# Side-chain changes in an antibody Fv against a DUF3718 protein

The site on this DUF3718 domain-containing protein from Alteromonadales posed a problem of mixed chemistry. Acidic, basic and hydrophobic side chains lay close together on a largely helical surface, so a binder had to cover nonpolar groups without burying charges unpaired. All structures and binding effects described here were computed, and none should be taken as an experimental finding.

Target sequence: MKKTLLSLSAFALVSISTFSANVAAEDDMSVRICEYTQIDDKSRLRSFLKDNNLKIRAVFDKIQCNGENILVFSATSKALNTGEFIIGQLPKSVVSDNLAAIKEKSPHLLLVAEERVK

Starting Fv: VH: QVQLQQSGPRLVRPSQTLSLTCAISGDSISNGKAIWSWIRQSPSRGLEWLGRTTLFYTGRNDYAVSVKSRITVNPDTSRNQFTLQLNSVTPEDTALYYCARYSISSSDSDSVDFYWGQGTLVTVSS VL: QSALTQPASVSGSPGQSITISCTGTSSEIKDNDFVSWYQQHPDKAPKVLLYEVSKRPSGVSSRFSGSKSGNTASLTISGLQAEDQADYHCSSDTGSGREVFGGGTKLTVL

Predicted structure:
């Protein structure tokens, strides 16, 4: 299976994934970023990015969390603190492109995103 | 005021399965922002993290290497609880077992909430 | 190998300062800010004293402070009091809730 399941450090699942098998370390990094976003832990998210020399805008197109980009995923997760952080780290055009999806998921993050794109 | 209430047997014979339950009040096991864990403590090994329930993103539990061949941690959303099963126990599994919850505080995003159950002393002996 | 290294015991007199060390790998301590300290009195569950190396939860005395340098985290207790006699545990969260604990330190107040 080509999406072989890099969901979480190979614990209890044979991963179901759409991702390349040749980047297990990057997939672990993606899983960490998604998990820290979901649990709304901005401190862990920021620290992980810094320690691994990663930037949200540089990895945005490479990361999906349950089939959503990380910005929409933060809205789905009601993750207000990580969601606000992610909005601040992205180009305004990327935030603008996602306003409709954010609106369906999180009124609070929609307000933050609308302010960002002004 | 999240509370974690533990239940389960206190004496288990070698080779049997140890089963413990952690019932949750004041929060939901389905809270995607919380991490629900089992930890044990013995005089010889101190505190030892055993594993956690699935995070909804990954659909996967995470277990300590030392027990991962024998352990299962399951959420039960209908009963608002989560369980520990540890198979094929030996006297070395004698310990005080705790369930625990970690989350970012709902009232202050720069602080954390960490709750422990009351502890269950499990003796594995013939 | 999974445990962080702590001294088995430390002691001090009332009013003194003591420091408890917690040593691990670079991924556990040096490159990881998610180090916690727990205080545990006899027959009680551990109580979080510090998280993220040096942050105190509400209600924890400022006599408890934390720091790290290289692969070693430190808990310092100033103005030692009789009720500080307890076991102290460090931990490092190396994943989403995957914790590694130290072996624990018994503090005796003389």
């Amino acid at each position: 299976m080509k999406k072989t399941l890099l969901s979480l450090s190979a614990f209890a699942l044979v991963s179901i994934s759409t991702f390349s098998a040749n980047v297990a370390a990057e997939d672990d990094m993606s899983v960490r970023i998604c998990e820290y976003t979901q649990i709304d832990d901005k401190s862990r998210l920021r620290s992980f990015l810094k320690d691994n020399n990663l930037k949200i805008r540089a990895v945005f197109d490479k990361i999906q969390c349950n089939g959503e980009n990380i910005l929409v995923f933060s809205a789905t997760s009601k993750a207000l603190n990580t969601g606000e952080f992610i909005i601040g780290q992205l180009p305004k055009s990327v935030v603008s492109d996602n306003l409709a999806a954010i609106k369906e998921k999180s009124p609070h993050l929609l307000l933050v995103a609308e302010e960002r794109v002004k | 005021q999240v509370q974690l209430q533990q239940s389960g047997p206190r004496l288990v014979r070698p080779s049997q399965t140890l089963s413990l339950t952690c019932a949750i009040s004041g929060d939901s096991i389905s809270n995607g922002k919380a991490i629900w864990s089992w930890i044990r403590q013995s005089p010889s090994r101190g505190l030892e993290w055993l594993g956690r329930t699935t995070l909804f993103y990954t659909g996967r539990n995470d277990y300590a290497v030392s027990v991962k061949s024998r352990i299962t941690v399951n959420p039960d959303t209908s009963r608002n609880q989560f369980t520990l099963q540890l198979n094929s126990v030996t006297p070395e599994d004698t310990a005080l077992y705790y369930c625990a919850r970690y989350s970012i505080s709902s009232s202050d995003s720069d602080s954390v909430d960490f709750y422990w159950g009351q502890g269950t002393l499990v003796t594995v002996s013939s | 190998q999974s445990a962080l290294t702590q001294p088995a015991s430390v002691s001090g007199s009332p009013g003194q300062s003591i420091t408890i060390s917690c040593t691990g790998t670079s991924s556990e301590i040096k490159d990881n800010d998610f180090v916690s300290w727990y205080q545990q009195h006899p027959d009680k569950a551990p109580k979080v004293l510090l998280y993220e190396v040096s942050k105190r939860p509400s209600g924890v005395s400022s006599r408890f402070s934390g720091s790290k340098s290289g692969n070693t985290a430190s808990l310092t207790i100033s103005g030692l009091q009789a009720e500080d006699q307890a076991d102290y545990h460090c931990s490092s969260d190396t994943g989403s809730g995957r914790e590694v604990f130290g072996g624990g330190t018994k503090l005796t107040v003389l």

Residues were numbered sequentially along each chain, not by an antibody scheme. Binder residues are marked VH or VL, and unmarked residues belong to the target. Each mutant was made from and compared with the running best, initially the starting Fv.

## VH G59→Y / VH N61→V

Two changes were made in CDR-H2, VH G59→Y / VH N61→V, at positions with no lasting target contact. The predicted outcome for binding was a large decline. The mutant could not be placed reliably on the target, so contacts offered no explanation, although replacing glycine and asparagine, both common in turns, may have strained the loop.

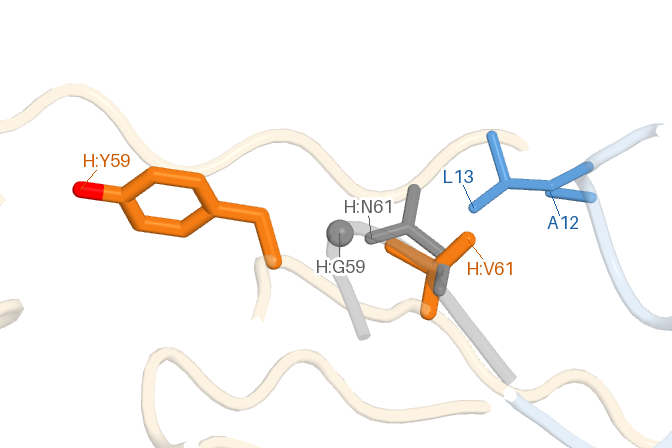
VH G59→Y / VH N61→V laid onto the earlier pose, with old side chains in gray, new ones in orange and target A12 and L13 in blue. The close-ups each come from a single predicted structure, whose polar contacts are dashed; the text follows the consensus of the predictions, so the two can differ.

## VH K33→M / VH R60→I

VH K33 lay against I39, D40 and K78 and hydrogen-bonded to the K78 backbone, while VH R60 had no regular partner. Changing them to methionine and isoleucine gave a probable impairment in modelled binding. VH I60 reached V31, but VH M33 lost D40 and the hydrogen bond, and VH R52 came near the like-charged R32. These polar costs may have outweighed the added packing.

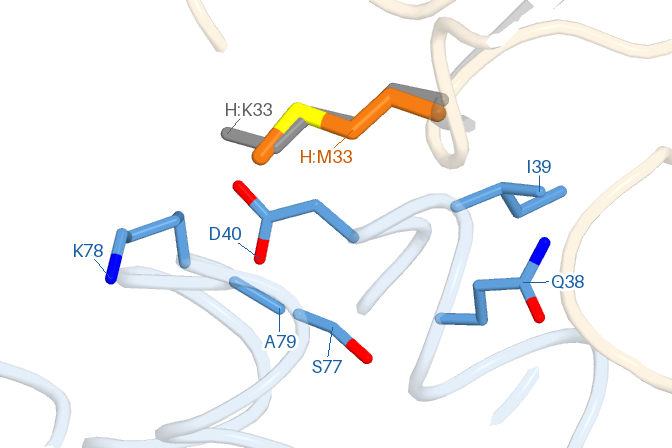
VH K33→M with target I39, D40 and K78.

## VH Y57→F / VH D113→N

VH Y57 rested on V31, C34, C65, N66 and F73, with a backbone hydrogen bond to Q38, whereas VH D113 made no consistent contact. The model suggested that VH Y57→F / VH D113→N severely hindered recognition. No dependable complex emerged, and the loss of the hydroxyl could not be separated from the loss of the charge.

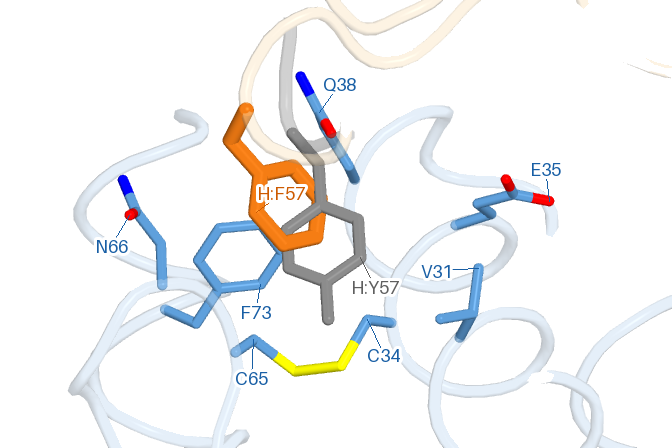
VH Y57→F with target V31, C34, C65, N66 and F73.

## VH R60→L

VH R60→L replaced an arginine that had no persistent target contact. The mutant's affinity was estimated to be lower than that of the running best. Leucine found no partner either, so the contacts did not explain the result.

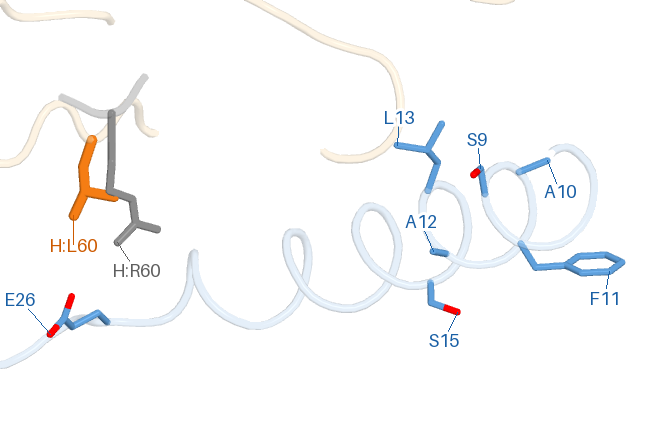
VH R60→L with target F11, A12, L13 and E26.

## VH R52→L / VH Y57→M / VL E52→T

VH R52, salt-bridged to E35, became leucine, and VH Y57, on the patch around C34 and F73, became methionine. VL E52, close to the like-charged D41, became threonine. The computed outcome was a steep decline in binding, with no well-defined pose. Losing a salt bridge and an aromatic ring plausibly cost more than any relief of repulsion returned.

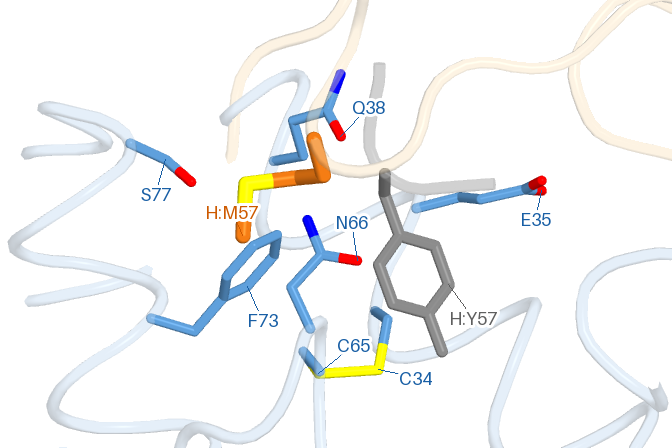
VH Y57→M laid onto the earlier pose, with target C34, C65, N66 and F73.

## VH Y57→F / VH T58→P / VH D113→N

This mutant combined the earlier VH Y57→F / VH D113→N pair with proline in place of VH T58, which touched E35. The prediction was a severe impairment. The binding geometry was again uncertain, so proline apparently did nothing to rescue the pair.

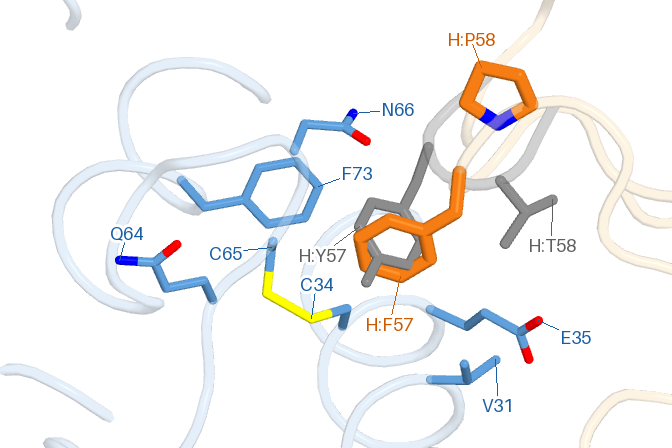
VH Y57→F / VH T58→P with target C34, E35, C65 and N66.

## VH S109→P / VL D31→N / VL D33→T

VH S109, VL D31 and VL D33 only grazed N81, D51 and S47, respectively. The model suggested that changing them to proline, asparagine and threonine enhanced recognition, and this mutant became the running best.

In a shifted pose, VL T33 settled against S47 and hydrogen-bonded to D51 through both backbone and side chain, while the other new residues stayed peripheral. VH K33 gained a bond to the S77 backbone, and VL S96 lost its bond to E35. Removing negative charge near D51 probably let CDR-L1 approach, although no change was tested alone.

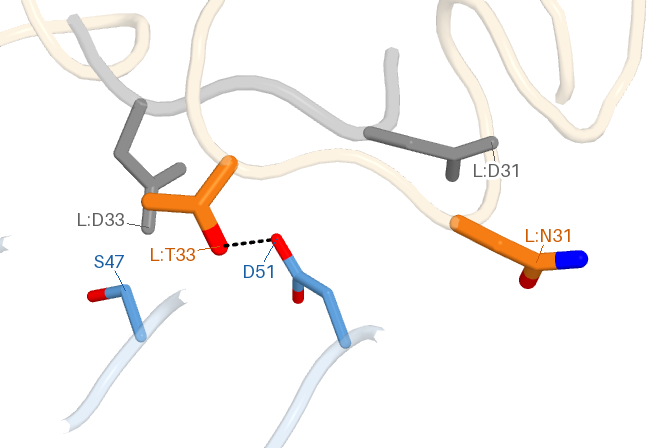
VL D31→N / VL D33→T with target S47 and D51.

## VH I104→E / VL S96→G

VH I104 lay against D41, and VL S96 brushed D28. The affinity of VH I104→E / VL S96→G was estimated to be far lower than that of the running best. No reliable pose was found. A glutamate beside D41 would likely be repelled, and glycine may also have loosened CDR-L3.

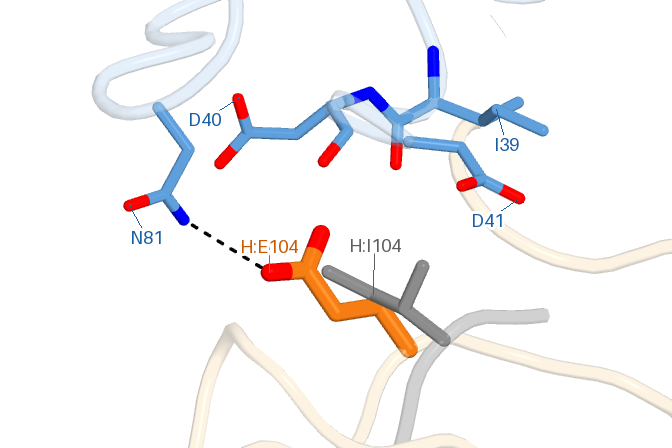
VH I104→E with target I39, D40, D41 and N81.

## VH Y57→F / VH R60→I / VH Y102→R

In the running best, VH Y57 touched C34, C65 and N66, and VH R60 touched V31. VH Y102 lay against I39 and R44 and hydrogen-bonded to D41 and R44. With phenylalanine, isoleucine and arginine in their respective places, the predicted outcome was a large decline.

The Fv adopted a different pose, with VH F57 on S30, V31 and C34 and the other new residues disengaged. Arginine at VH 102 may have been repelled by R44, but any of the changes could have contributed.

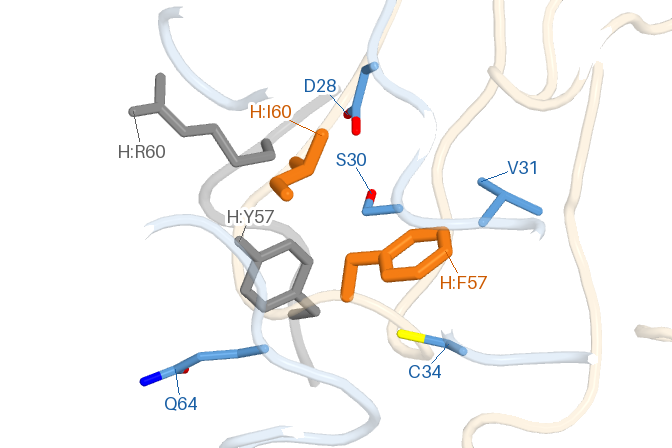
VH Y57→F / VH R60→I with target S30, V31 and C34, the old binder laid onto the new pose.

## VH R60→V / VH Y102→G

VH R60→V / VH Y102→G shortened the side chain touching V31 and deleted the one spanning I39, D41 and R44. Modelling indicated a major impairment. The complex was too uncertain to read, but glycine could have supplied neither the tyrosine's ring nor its hydroxyl.

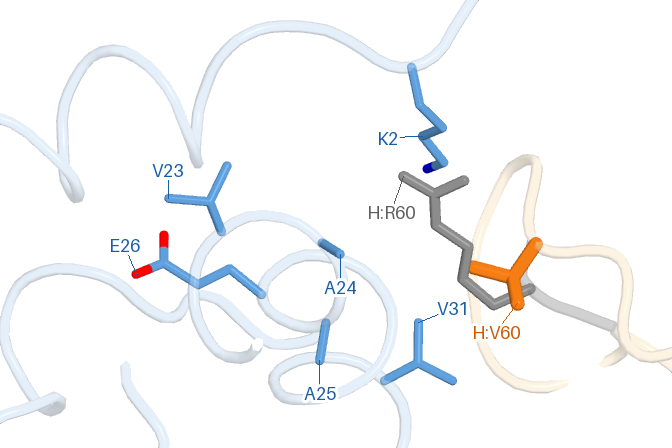
VH R60→V with target A24, A25, E26 and V31.

## VH T54→I

VH T54→I altered a CDR-H2 residue that leaned on E35. The model suggested that it enhanced recognition, and the change was carried forward.

Isoleucine kept the E35 contact as the pose shifted. VL S96 gained hydrogen bonds to E35 and Y36, although VH K33 lost its bond to S77 and VL R98 approached the like-charged R32. A larger, nonpolar side chain probably fitted better against the methylene groups of E35.

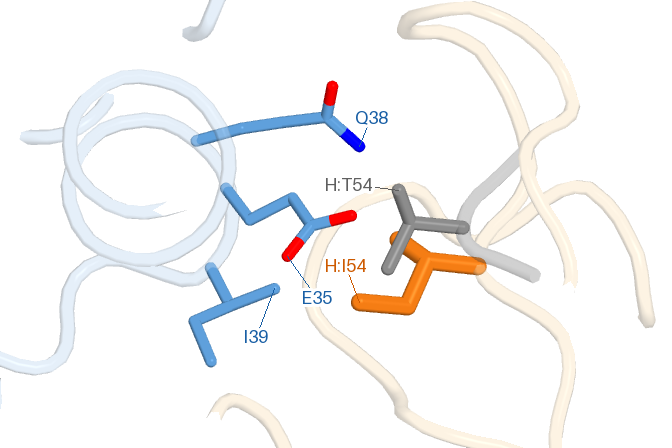
VH T54→I with target E35, Q38 and I39.

## VH I104→V / VL E52→D

VH I104→V / VL E52→D trimmed a carbon from each of two residues near D41, the first touching it and the second sharing its charge. Affinity was estimated to be higher than that of the running best, and both changes were kept.

VH V104 still touched D41, while VL D52 formed a salt bridge with R44. VH I54 reached Q38, and VH K33 exchanged its bond to the K78 backbone for bonds to the Q38 and S77 backbones. Trading repulsion for an ion pair was the likeliest benefit, though it was not isolated.

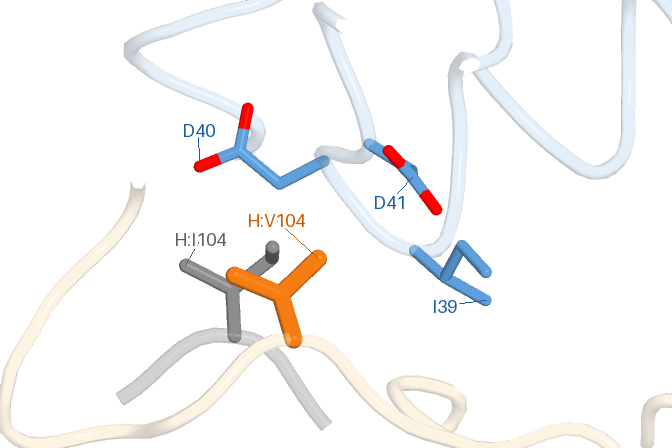
VH I104→V with target I39, D40 and D41.

## VH T58→P / VH V104→K / VL D52→E

VH T58 skimmed N66, VH V104 touched D41 and VL D52 paired with R44. They were changed to proline, lysine and glutamate, and the predicted outcome was a decline.

In a shifted pose, VH P58 met E35 and VH K104 formed a salt bridge with D41. VL E52 hydrogen-bonded to S43 but lost R44 and again sat near D41, while VH Y102 left I39. The new salt bridge apparently did not make up for these losses.

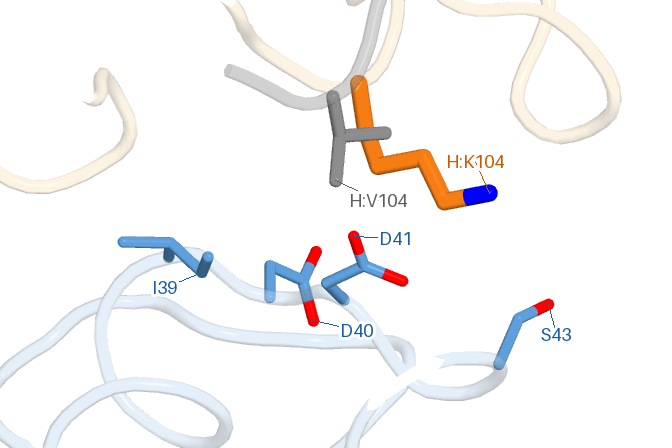
VH V104→K with target I39, D40, D41 and S43.

## VH I35→H / VL D52→Y

VH I35→H / VL D52→Y replaced a hydrophobic neighbor of I39 and the ionic partner of R44. A large impairment was predicted. VH H35 still touched I39, and VL Y52 contacted S43 and hydrogen-bonded to D41, but the R44 bridge was gone and VH I54 lost Q38 and I39. Both the missing charge and a polar ring beside I39 may have mattered.

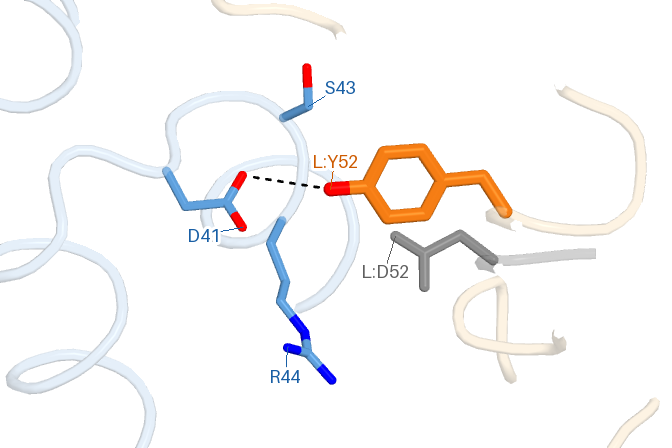
VL D52→Y with target D41, S43 and R44.

## VL K55→Q / VL S96→R

VL K55 hydrogen-bonded to S43, and VL S96 made only glancing contact with D28. The model suggested that VL K55→Q / VL S96→R hindered recognition. VL Q55 lost S43, VL R96 touched D28 without a salt bridge, and VH K33 traded its Q38 and S77 bonds for K78. The added contact probably failed to repay the lost hydrogen bonding.

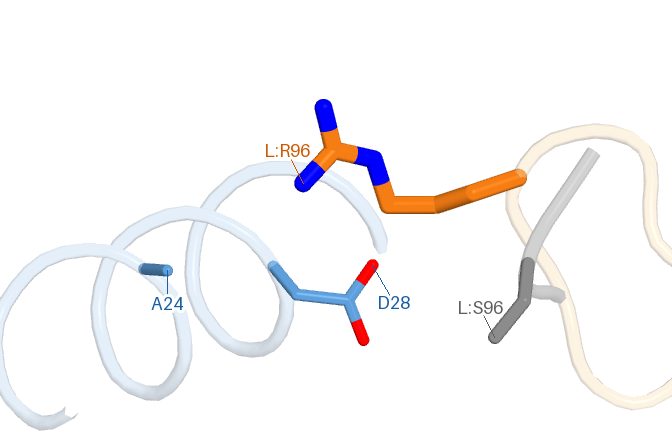
VL S96→R with target A24 and D28, the old binder laid onto the new pose.

## VH I54→G

VH I54→G removed a side chain that covered E35, Q38 and I39. Affinity was estimated to fall below that of the running best. Glycine held none of these contacts, the pose shifted, and VH I35 also lost I39. Together with the threonine comparison, this suggested that nonpolar bulk at VH 54 helped seat the Fv.

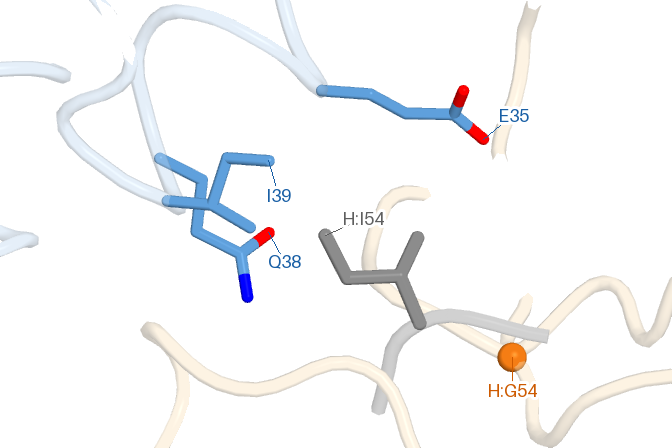
VH I54→G with target E35, Q38 and I39.

## VH G32→Y

VH G32, which made a backbone hydrogen bond to Q38, was changed to tyrosine. The computed outcome for binding was a decline. Tyrosine kept that bond and added packing against Q38 and S77, but VH K33 switched from the Q38 and S77 backbones to that of K78, and VH I54 lost I39. The ring may have displaced better contacts than it made.

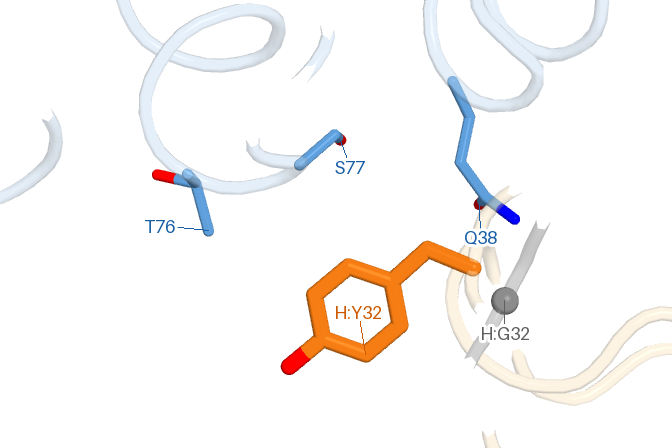
VH G32→Y with target Q38, T76 and S77.

## The final design and what the predictions favored

The best design carried VH T54→I / VH I104→V / VH S109→P / VL D31→N / VL D33→T / VL E52→D. It was predicted to bind far better than the starting Fv, and its interface was modelled with confidence.

Final Fv: VH: QVQLQQSGPRLVRPSQTLSLTCAISGDSISNGKAIWSWIRQSPSRGLEWLGRTILFYTGRNDYAVSVKSRITVNPDTSRNQFTLQLNSVTPEDTALYYCARYSVSSSDPDSVDFYWGQGTLVTVSS VL: QSALTQPASVSGSPGQSITISCTGTSSEIKNNTFVSWYQQHPDKAPKVLLYDVSKRPSGVSSRFSGSKSGNTASLTISGLQAEDQADYHCSSDTGSGREVFGGGTKLTVL

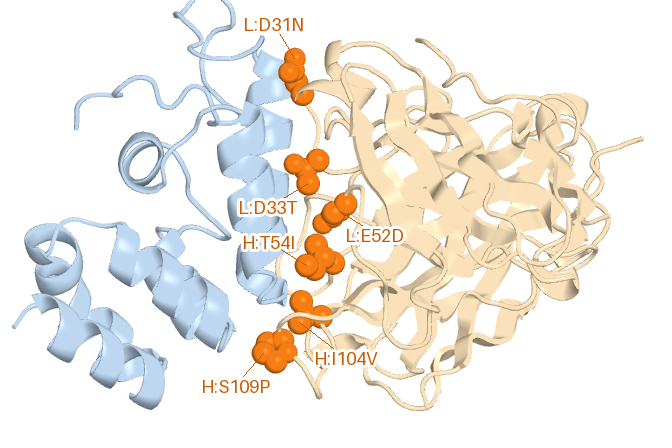
The final complex, with the target in pale blue, the binder in pale orange and side chains that differ from the start as orange spheres.

In VH, the predictions favored nonpolar cover for E35, Q38 and I39. Isoleucine at VH 54 had the clearest support, outperforming both threonine and glycine in single changes. VH I35 also covered I39, the rings of VH F56 and VH Y57 lay around F73, and VH Y102 spanned I39, D41 and R44, with the small aliphatic VH V104 against D41. Every mutant that replaced either tyrosine fared far worse, although always alongside other changes.

Around this core, the favored designs matched polar groups in both charge and reach. VH R52 paired with E35, the short acid VL D52 with R44, and VL K55 with S43, while VH K33 bonded to the target backbone. Neutral polar residues at VL 31 and VL 33 faced D51.

The predictions disfavored tyrosine in place of VH G32 and hydrophobic replacements for VH R60. On the weaker evidence of combined changes, they also disfavored glutamates near D41 and bulky substitutions at VH G59 and VH N61. Added contacts tended not to help when established packing or polar bonds were lost in exchange.